# Reading side-chain swaps in a minibinder for a DUF4431 protein

The target is a DUF4431 domain-containing protein from Enterobacterales, and this sequence may represent just one domain of it.

Target sequence: MLKEIWKSIFCFMIVFSSFSASATCLKEGDKVSLTGVVSEKLYYGPPGWGEDKANDEKLHEWILHLKQPLTCVTDADTDNQNWNQDVQLIMRDSNDYKANKSLLGKVVSIDGVIFLAETGYHMTPVLLDDAKFEVAGK

Starting binder, a helical minibinder of 73 residues: MDEERRRSERRRLARILYRLVRRLVRRRSGSGEERFRRRMFLYRRVDQIIRESPDESNAAVLAKVLRLLLAAA

A model of the two together, with the target as the first chain:
Amino acid sequence: MLKEIWKSIFCFMIVFSSFSASATCLKEGDKVSLTGVVSEKLYYGPPGWGEDKANDEKLHEWILHLKQPLTCVTDADTDNQNWNQDVQLIMRDSNDYKANKSLLGKVVSIDGVIFLAETGYHMTPVLLDDAKFEVAGK
Amino acid sequence: MDEERRRSERRRLARILYRLVRRLVRRRSGSGEERFRRRMFLYRRVDQIIRESPDESNAAVLAKVLRLLLAAA
């Protein structure tokens, strides 16, 4: 009886420790790997931001649609559990957009830095800056 | 005023204004998606104000943005 109670207490402590460790939120500047389906989406930019599409800048942005929404990102309106499943990708080497074009529509893993939307050019609350596609078989 | 210096100062002003918008909207009620959409709307209105005011002083641009933020409150 005492041994079984002690085992239950020990298992309970392990479960609590696991939950505590998994509760840490992501923050701007964190290096992460995210997995999802990548696509290129058309948005309209200045001056009308979609109100004058004939004259507005066309923005072709790469969006990673995650398998699960990001539920905890510090300072990205993350106090709310209703997160978008989409993360905009920023590739600092412009040649990477062309080099990775064949991956559009496919499941990919992307390495990058958590970045929070700062301007009207940012289409998702959380972005992945300095995004690099992982090599297949990684 | 040197054109390069004016352009640089205007970009710095825009970054300050965008940070102000972000802080203002963060404290409002609503879902995270609603707060994000409101924040993007305000960012784009700030961008439009800046683009519509190329010859106005930074103080005049700031005054327009403050009136926008008060009306949005």
């Amino acid at each position: 009886m005492l041994k079984e109670i002690w085992k239950s207490i020990f298992c309970f402590m392990i479960v609590f420790s696991s939950f505590s460790a998994s509760a840490t939120c992501l923050k701007e500047g964190d290096k992460v790997s995210l997995t999802g389906v990548v696509s290129e989406k058309l948005y309209y930019g200045p001056p009308g931001w979609g109100e004058d599409k004939a004259n507005d800048e066309k923005l072709h942005e790469w969006i990673l649609h995650l398998k699960q929404p990001l539920t905890c990102v510090t300072d990205a309106d993350t106090d709310n559990q209703n997160w978008n499943q989409d993360v905009q990708l920023i590739m600092r080497d412009s040649n990477d957009y062309k080099a990775n074009k064949s991956l559009l529509g496919k499941v990919v893993s992307i390495d990058g830095v958590i970045f929070l939307a700062e301007t009207g050019y940012h289409m998702t609350p959380v972005l992945l800056d300095d995004a690099k596609f992982e090599v297949a078989g990684k | 005023m040197d054109e390069e210096r004016r352009r640089s100062e205007r970009r710095r002003l825009a970054r300050i204004l965008y940070r102000l918008v972000r802080r203002l909207v963060r404290r409002r009620s609503g879902s995270g998606e609603e707060r994000f959409r409101r924040r993007m709307f305000l960012y784009r209105r700030v961008d439009q104000i800046i683009r519509e005011s190329p010859d106005e002083s930074n103080a005049a641009v700031l005054a327009k943005v403050l009136r926008l933020l008060l009306a949005a409150a």

The site is mostly loops. It includes the target's stretch from Ala117 to Pro125, a ring-rich patch of Pro46, Pro47 and Trp49, and the acidic Asp75 and Asp77, with Trp83 on a helix. The binder meets it with its first two helices.

Every structure and every gain, loss or tie here is computed, not measured. All swaps are in the binder, and each variant is built on and compared with the running best, initially the starting design.

## 1. What does glutamate in place of Arg67 do?

Prediction: Computed binding holds level. This third-helix position has no lasting contact with the target with either charge, which probably explains the indifference. Arg67 stays.

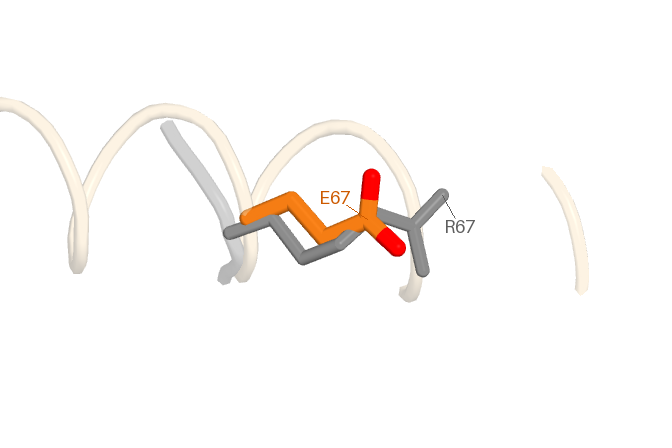
Glutamate in place of Arg67, with no target residue near enough to draw; close-ups show old side chains in gray, new ones in orange and target residues in blue. Dashes in these pictures mark polar contacts in a single prediction; a bond that most other predictions lack is treated as absent in the text.

## 2. How does glutamate in place of Asp47 fare?

Prediction: Computed binding goes down sharply. On the second helix, Asp47 rests against the target's Trp49 and hydrogen-bonds to it. Glutamate, one carbon longer, only grazes Trp49 and Pro46, and the binder's Gln48 loses its hold on the target's Pro47 and Trp49. The extra length seems to unsettle this patch in this design, and the swap is dropped.

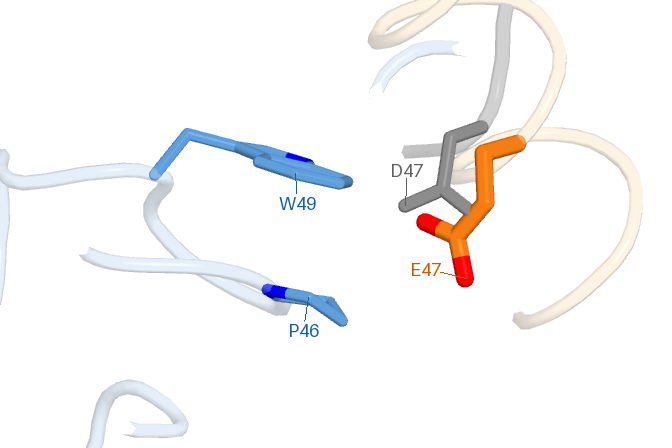
Glutamate in place of Asp47, beside target Pro46 and Trp49.

## 3. What about glutamate in place of Arg22, arginine in place of Ser31 and methionine in place of Phe36?

Prediction: The trio is computed to be very unfavorable. The variant cannot be placed reliably on the target, so its contacts are unknown. It gives up first-helix Arg22's hydrogen bond to the backbone of target Asp75, and second-helix Phe36's ring against target Met123, Thr124 and Pro125. Ser31, in a loop, was marginal. New negative charge near an acidic patch could contribute, but no swap is isolated and none is kept.

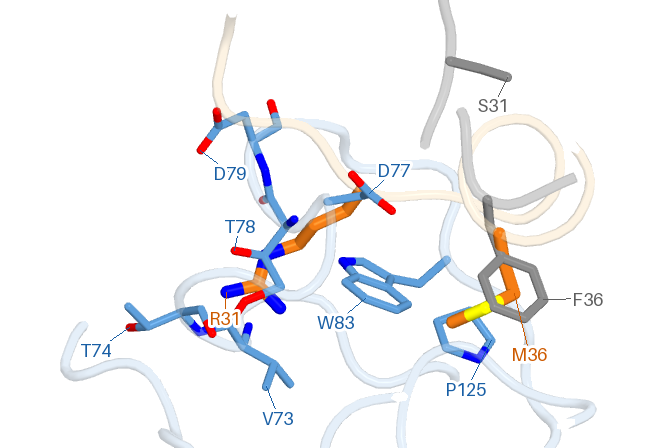
Methionine in place of Phe36 and arginine in place of Ser31, laid onto the earlier design's pose near target Asp77, Trp83 and Pro125.

## 4. What happens with alanine in place of Tyr43?

Prediction: The variant is predicted to bind more tightly. Tyr43, on the second helix, lies across the target's Glu118, Thr119 and Gly120. Alanine touches only Thr119, but the binder's Arg44 now nestles against Gly120. A small side chain may let the helix sit closer to the loop. This becomes the running best.

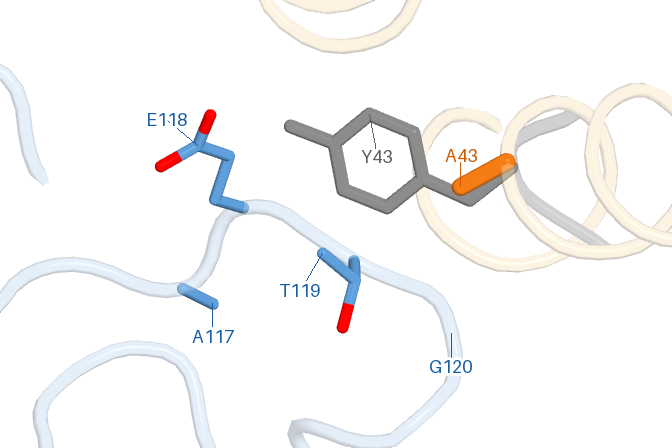
Alanine in place of Tyr43, facing target Ala117 through Gly120.

## 5. How about phenylalanine in place of Tyr18, tryptophan in place of Phe36 and asparagine in place of Gln48?

Prediction: The modelled interaction gets stronger. Phe18, on the first helix, keeps tyrosine's contact with target Glu118 and Thr119. Trp36 sets a broader ring against target Trp83, Ala117 and Met123 through Pro125, no longer touching Asp77. The shorter Asn48, on the second helix, retains the hydrogen bond to target Pro47's backbone and adds one to Trp49.

Meanwhile the binder's Asp47 switches its hydrogen bond from target Trp49 to the Gly120 backbone, and Arg51 loses its bond to target Tyr121. The three swaps share the credit and enter the running best together.

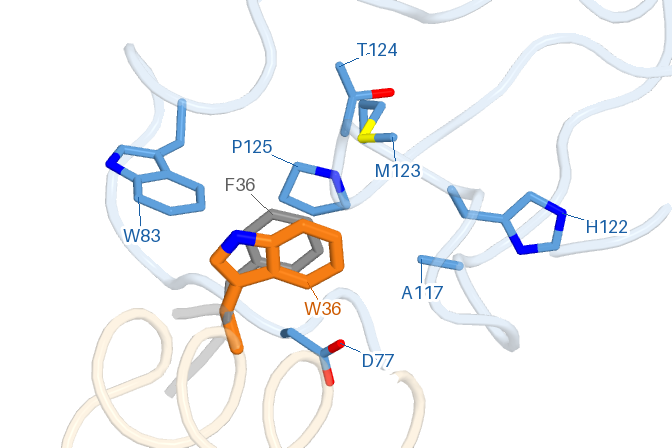
Tryptophan in place of Phe36, among target Trp83, Ala117, Met123, Thr124 and Pro125.

## 6. What does lysine in place of Arg26 change?

Prediction: The swap is computed to be neutral. Both residues form a salt bridge from the first helix to the target's Asp75, so either positive side chain appears to serve. Arg26 remains.

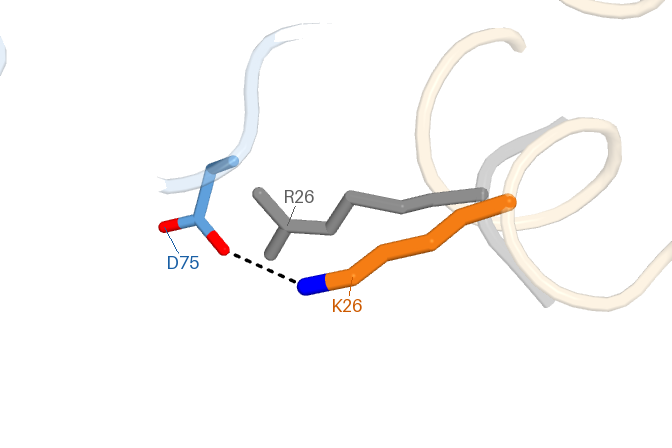
Lysine in place of Arg26, next to target Asp75.

## 7. What comes of serine in place of Gly32 and glutamate in place of Asp47?

Prediction: Computed binding hardly moves. Ser32, early in the second helix, adds a hydrogen bond to target Trp83, and Glu47 preserves aspartate's bond to the target's Gly120 backbone. The binder's Arg19 and Ala43 lose contacts. Glutamate's large cost in variant 2 is absent, perhaps because the surroundings have changed or serine compensates. Neither swap is retained.

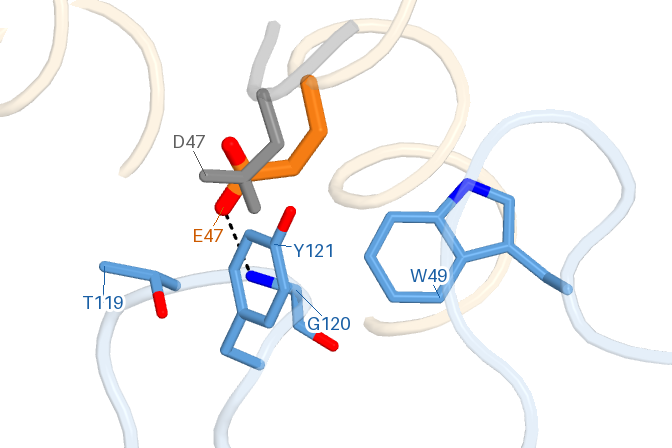
Glutamate in place of Asp47, with target Trp49, Gly120 and Tyr121.

## 8. What about asparagine in place of Phe18, glutamine in place of Arg44 and asparagine in place of Asp47?

Prediction: The variant is predicted to bind far more weakly. Asn18 bonds to the backbone of target Glu118 but leaves Thr119. On the second helix, Gln44 trades arginine's bond to target Gly120 for a backbone bond with Trp49, while Asn47 loses touch with target Tyr121. The binder's Arg39 also loses its salt bridge to target Asp77. The new hydrogen bonds apparently cannot replace the lost packing and charge, and the set is discarded.

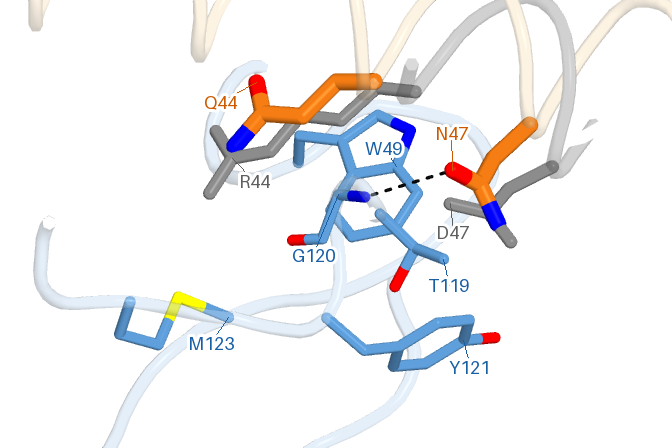
Asparagine in place of Asp47 and glutamine in place of Arg44, near target Trp49, Gly120 and Tyr121.

## 9. How does glutamine in place of both Phe18 and Arg22 fare?

Prediction: The pair is expected to hurt. Gln18 meets target Thr119 but not Glu118, and Gln22 loses even arginine's faint contacts. The binder's Arg44 also drops its bond to target Gly120. A flexible amide may cover the loop less well than a ring, though either swap could be responsible. Both are left behind.

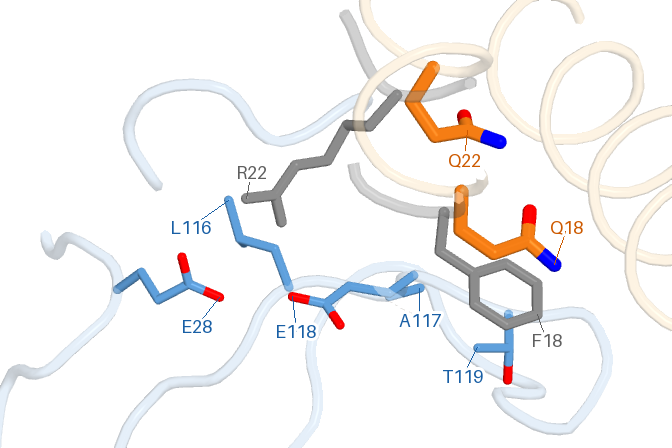
Glutamine in place of Phe18 and Arg22, near target Leu116 through Thr119.

## 10. What happens with isoleucine in place of Arg19 and alanine in place of Met40?

Prediction: The modelled interaction is about as strong as before. First-helix Arg19's salt bridge to target Glu118 disappears, but the binder's Arg15 takes it over. Ala40, on the second helix, no longer reaches target Gly120, and binder residues 44, 47 and 48 each shed some contact. The contacts do not explain why this costs so little. The running best stands.

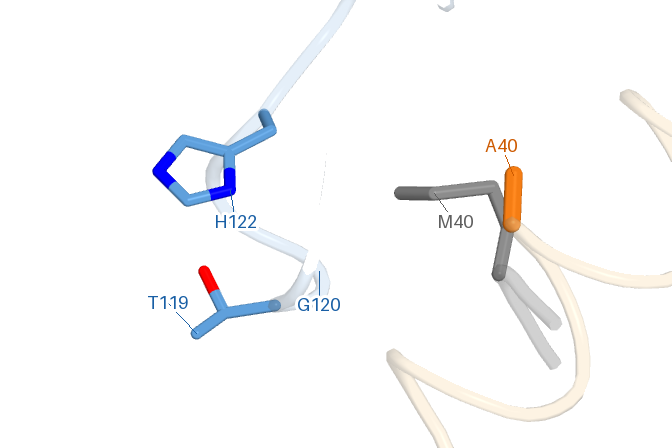
Alanine in place of Met40, opposite target Thr119, Gly120 and His122.

## 11. What about glutamine in place of Arg22, aspartate in place of Glu33 and glutamine in place of Asp47?

Prediction: Computed binding goes down. Gln22 again makes no lasting contact. Asp33, on the second helix, exchanges contact with target Trp83 for a hydrogen bond to Thr78. Gln47 still lies against target Trp49 and Tyr121 but lacks the bond to Gly120's backbone, one plausible cause among several. Nothing carries forward.

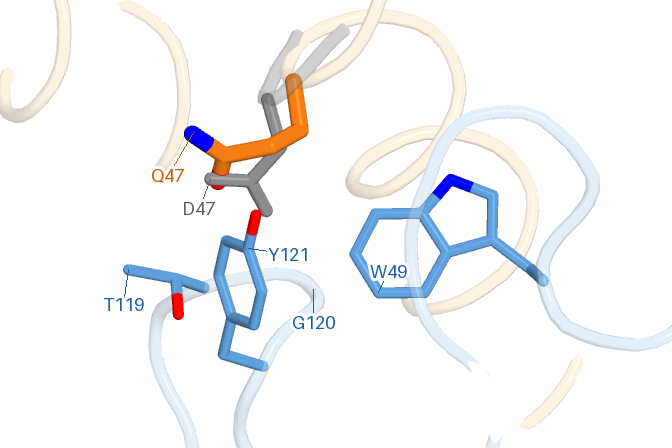
Glutamine in place of Asp47, with target Trp49, Gly120 and Tyr121.

## 12. What do valine in place of Arg26 and aspartate in place of Asn48 do?

Prediction: The modelled interaction gets weaker. Uncharged valine cannot form the salt bridge to target Asp75. Asp48 still bonds to target Trp49 but loses Pro47, probably because a carboxylate cannot donate a hydrogen bond to a backbone carbonyl as an amide can. Either loss may matter, and both swaps are dropped.

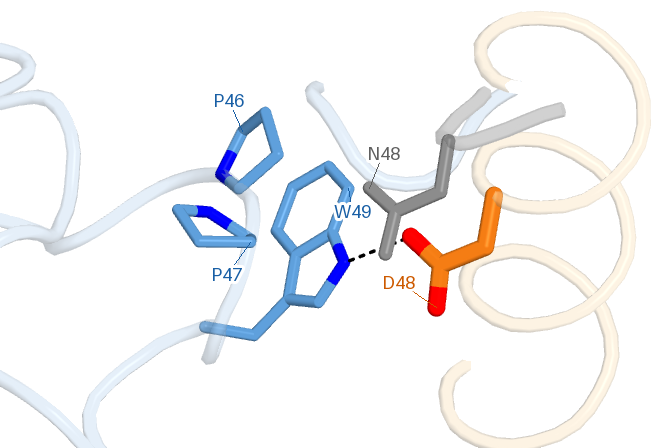
Aspartate in place of Asn48, beside target Pro46, Pro47 and Trp49.

## 13. How about alanine in place of Gly32, arginine in place of Glu33 and histidine in place of Ala43?

Prediction: The combination is computed to be unfavorable. Ala32 touches target Asp79, and Arg33 maintains contact with target Trp83. His43 bonds to the backbone of target Ala117 and Glu118, but the binder's Phe18 comes off that loop and Arg44 loses its bond to target Gly120. Bulk at 43 may crowd its neighbors, which would fit variant 4. The running best is unchanged.

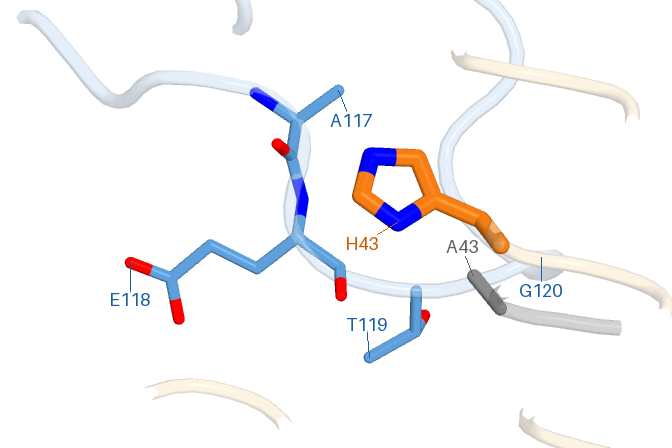
Histidine in place of Ala43, against target Ala117 through Gly120.

## 14. What comes of leucine in place of Arg26 and arginine in place of Asp47?

Prediction: The pair is expected to hurt badly. Leu26 forfeits the salt bridge to target Asp75, though the binder's Arg22 picks it up. Arg47 stays against target Trp49 and Tyr121 without bonding to Gly120. It also puts positive charge between the binder's Arg44 and Arg51, a possible added strain. Neither swap is kept.

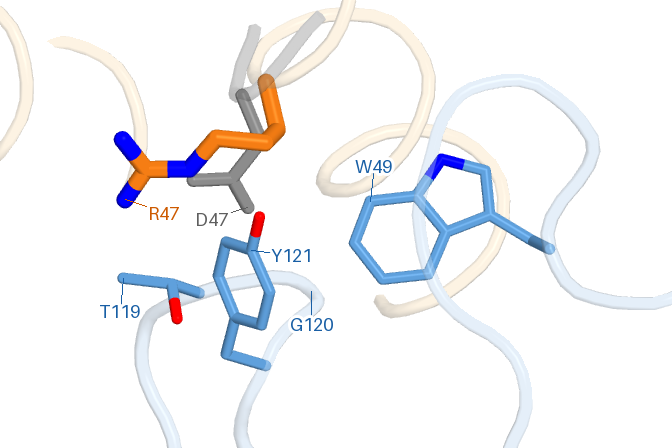
Arginine in place of Asp47, near target Trp49, Gly120 and Tyr121.

## 15. What happens with proline in place of Arg15 and leucine in place of Met40?

Prediction: Computed binding goes up. Pro15, in the first helix, just brushes target Glu118, where arginine had no lasting contact. Leu40 covers target Gly120 as methionine did. The binder's Arg22 gains a bond to target Ala117's backbone, while Arg19 loses its bridge to target Glu118. A subtle repositioning may be at work, but the contacts single out neither swap. Both join the running best.

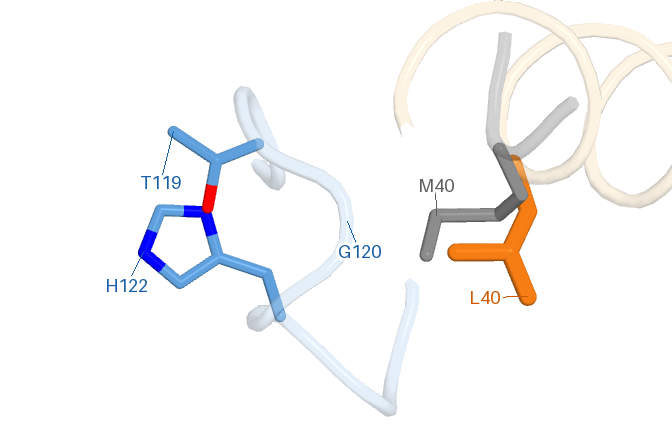
Leucine in place of Met40, facing target Thr119, Gly120 and His122.

## 16. What about serine in place of Arg22 and proline in place of Ala43?

Prediction: The modelled interaction gets much weaker, and no dependable binding arrangement emerges. Serine is too short and lacks the charge to reproduce Arg22's links to target Asp77 and Ala117. Proline may also distort the second helix where it meets target Thr119. Both are set aside.

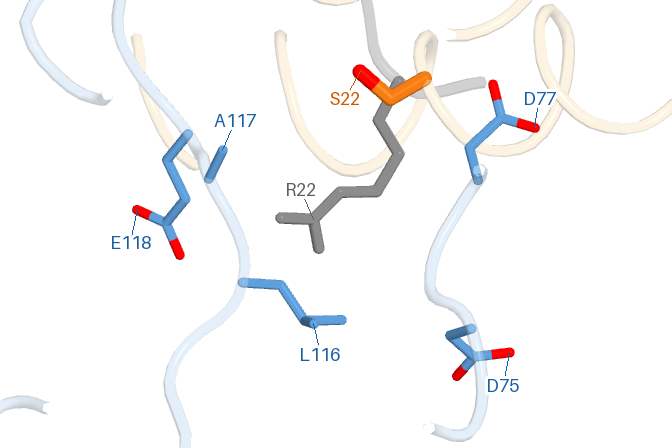
Serine in place of Arg22, near target Asp75, Asp77 and Ala117.

## 17. How do lysine in place of Arg26, serine in place of Gly32 and glutamate in place of Arg67 fare together?

Prediction: The set is expected to make little difference. Lys26 forms a salt bridge to target Asp75, which Arg26 no longer does in the running best. Ser32 touches target Asp77 and bonds to Asp79, while Glu67 stays clear. These added polar contacts may only replace similar ones with water. None of the swaps is adopted.

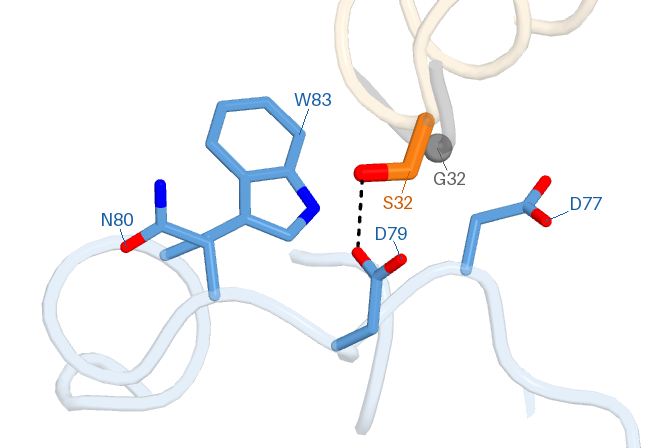
Serine in place of Gly32, with target Asp77, Asp79, Asn80 and Trp83.

## 18. What do threonine in place of Phe18, isoleucine in place of Arg22 and tyrosine in place of Asn48 do?

Prediction: Computed binding falls steeply. Thr18 only skims target Glu118 and Thr119. Ile22 sets hydrocarbon against the acidic target Asp77 and Glu118, without arginine's salt bridge or hydrogen bond. Tyr48 loses asparagine's bonds to target Pro47 and Trp49. With losses across the site, no single swap can be blamed, and all are dropped.

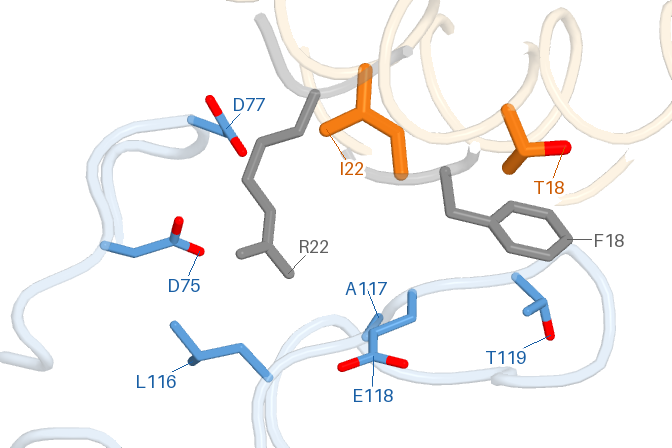
Isoleucine in place of Arg22 and threonine in place of Phe18, near target Asp77, Glu118 and Thr119.

## What does this target want from a binder?

The overall best is variant 15, predicted to bind far more tightly than the start, with a confidently modelled interface. It carries Pro15, Phe18, Trp36, Leu40, Ala43 and Asn48.

Final sequence: MDEERRRSERRRLAPILFRLVRRLVRRRSGSGEERWRRRLFLARRVDNIIRESPDESNAAVLAKVLRLLLAAA

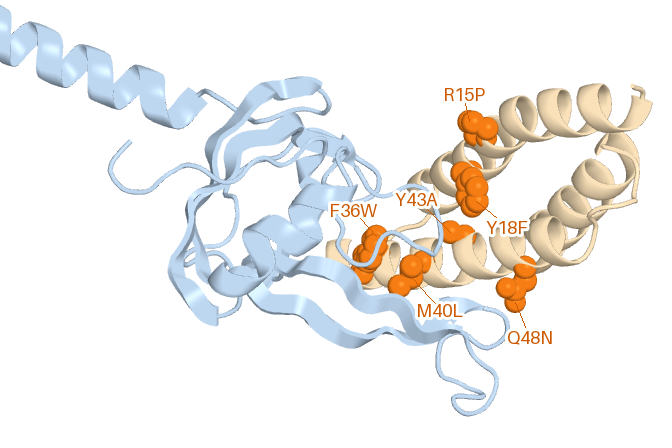
The final complex, with the target in pale blue, the binder in pale orange and side chains that differ from the start as orange spheres.

The predictions favor a second helix lying close along the target's Ala117 to Pro125 loop. That means a large aromatic at binder position 36 against target Trp83 and Met123 through Pro125, leucine at 40 over target Gly120, and small alanine at 43, the only gain traced to a single swap. Further along, they favor the binder's Arg44 and Asp47 bonding to target Gly120's backbone, and a short amide at 48 linking target Pro47 and Trp49.

On the first helix, the predictions favor a ring at 18 over target Glu118 and Thr119, and arginine at 22 facing the acidic patch. Either arginine or lysine suits 26.

They disfavor bulk or proline at 43, replacing the ring at 18 with a polar residue, and removing the charge at 22, 26 or 47, though this evidence comes from combined swaps. Even glutamate at 47 is risky. Extra hydrogen bonds alone do not raise computed binding reliably, especially when a snug fit against the target's loops is given up for them.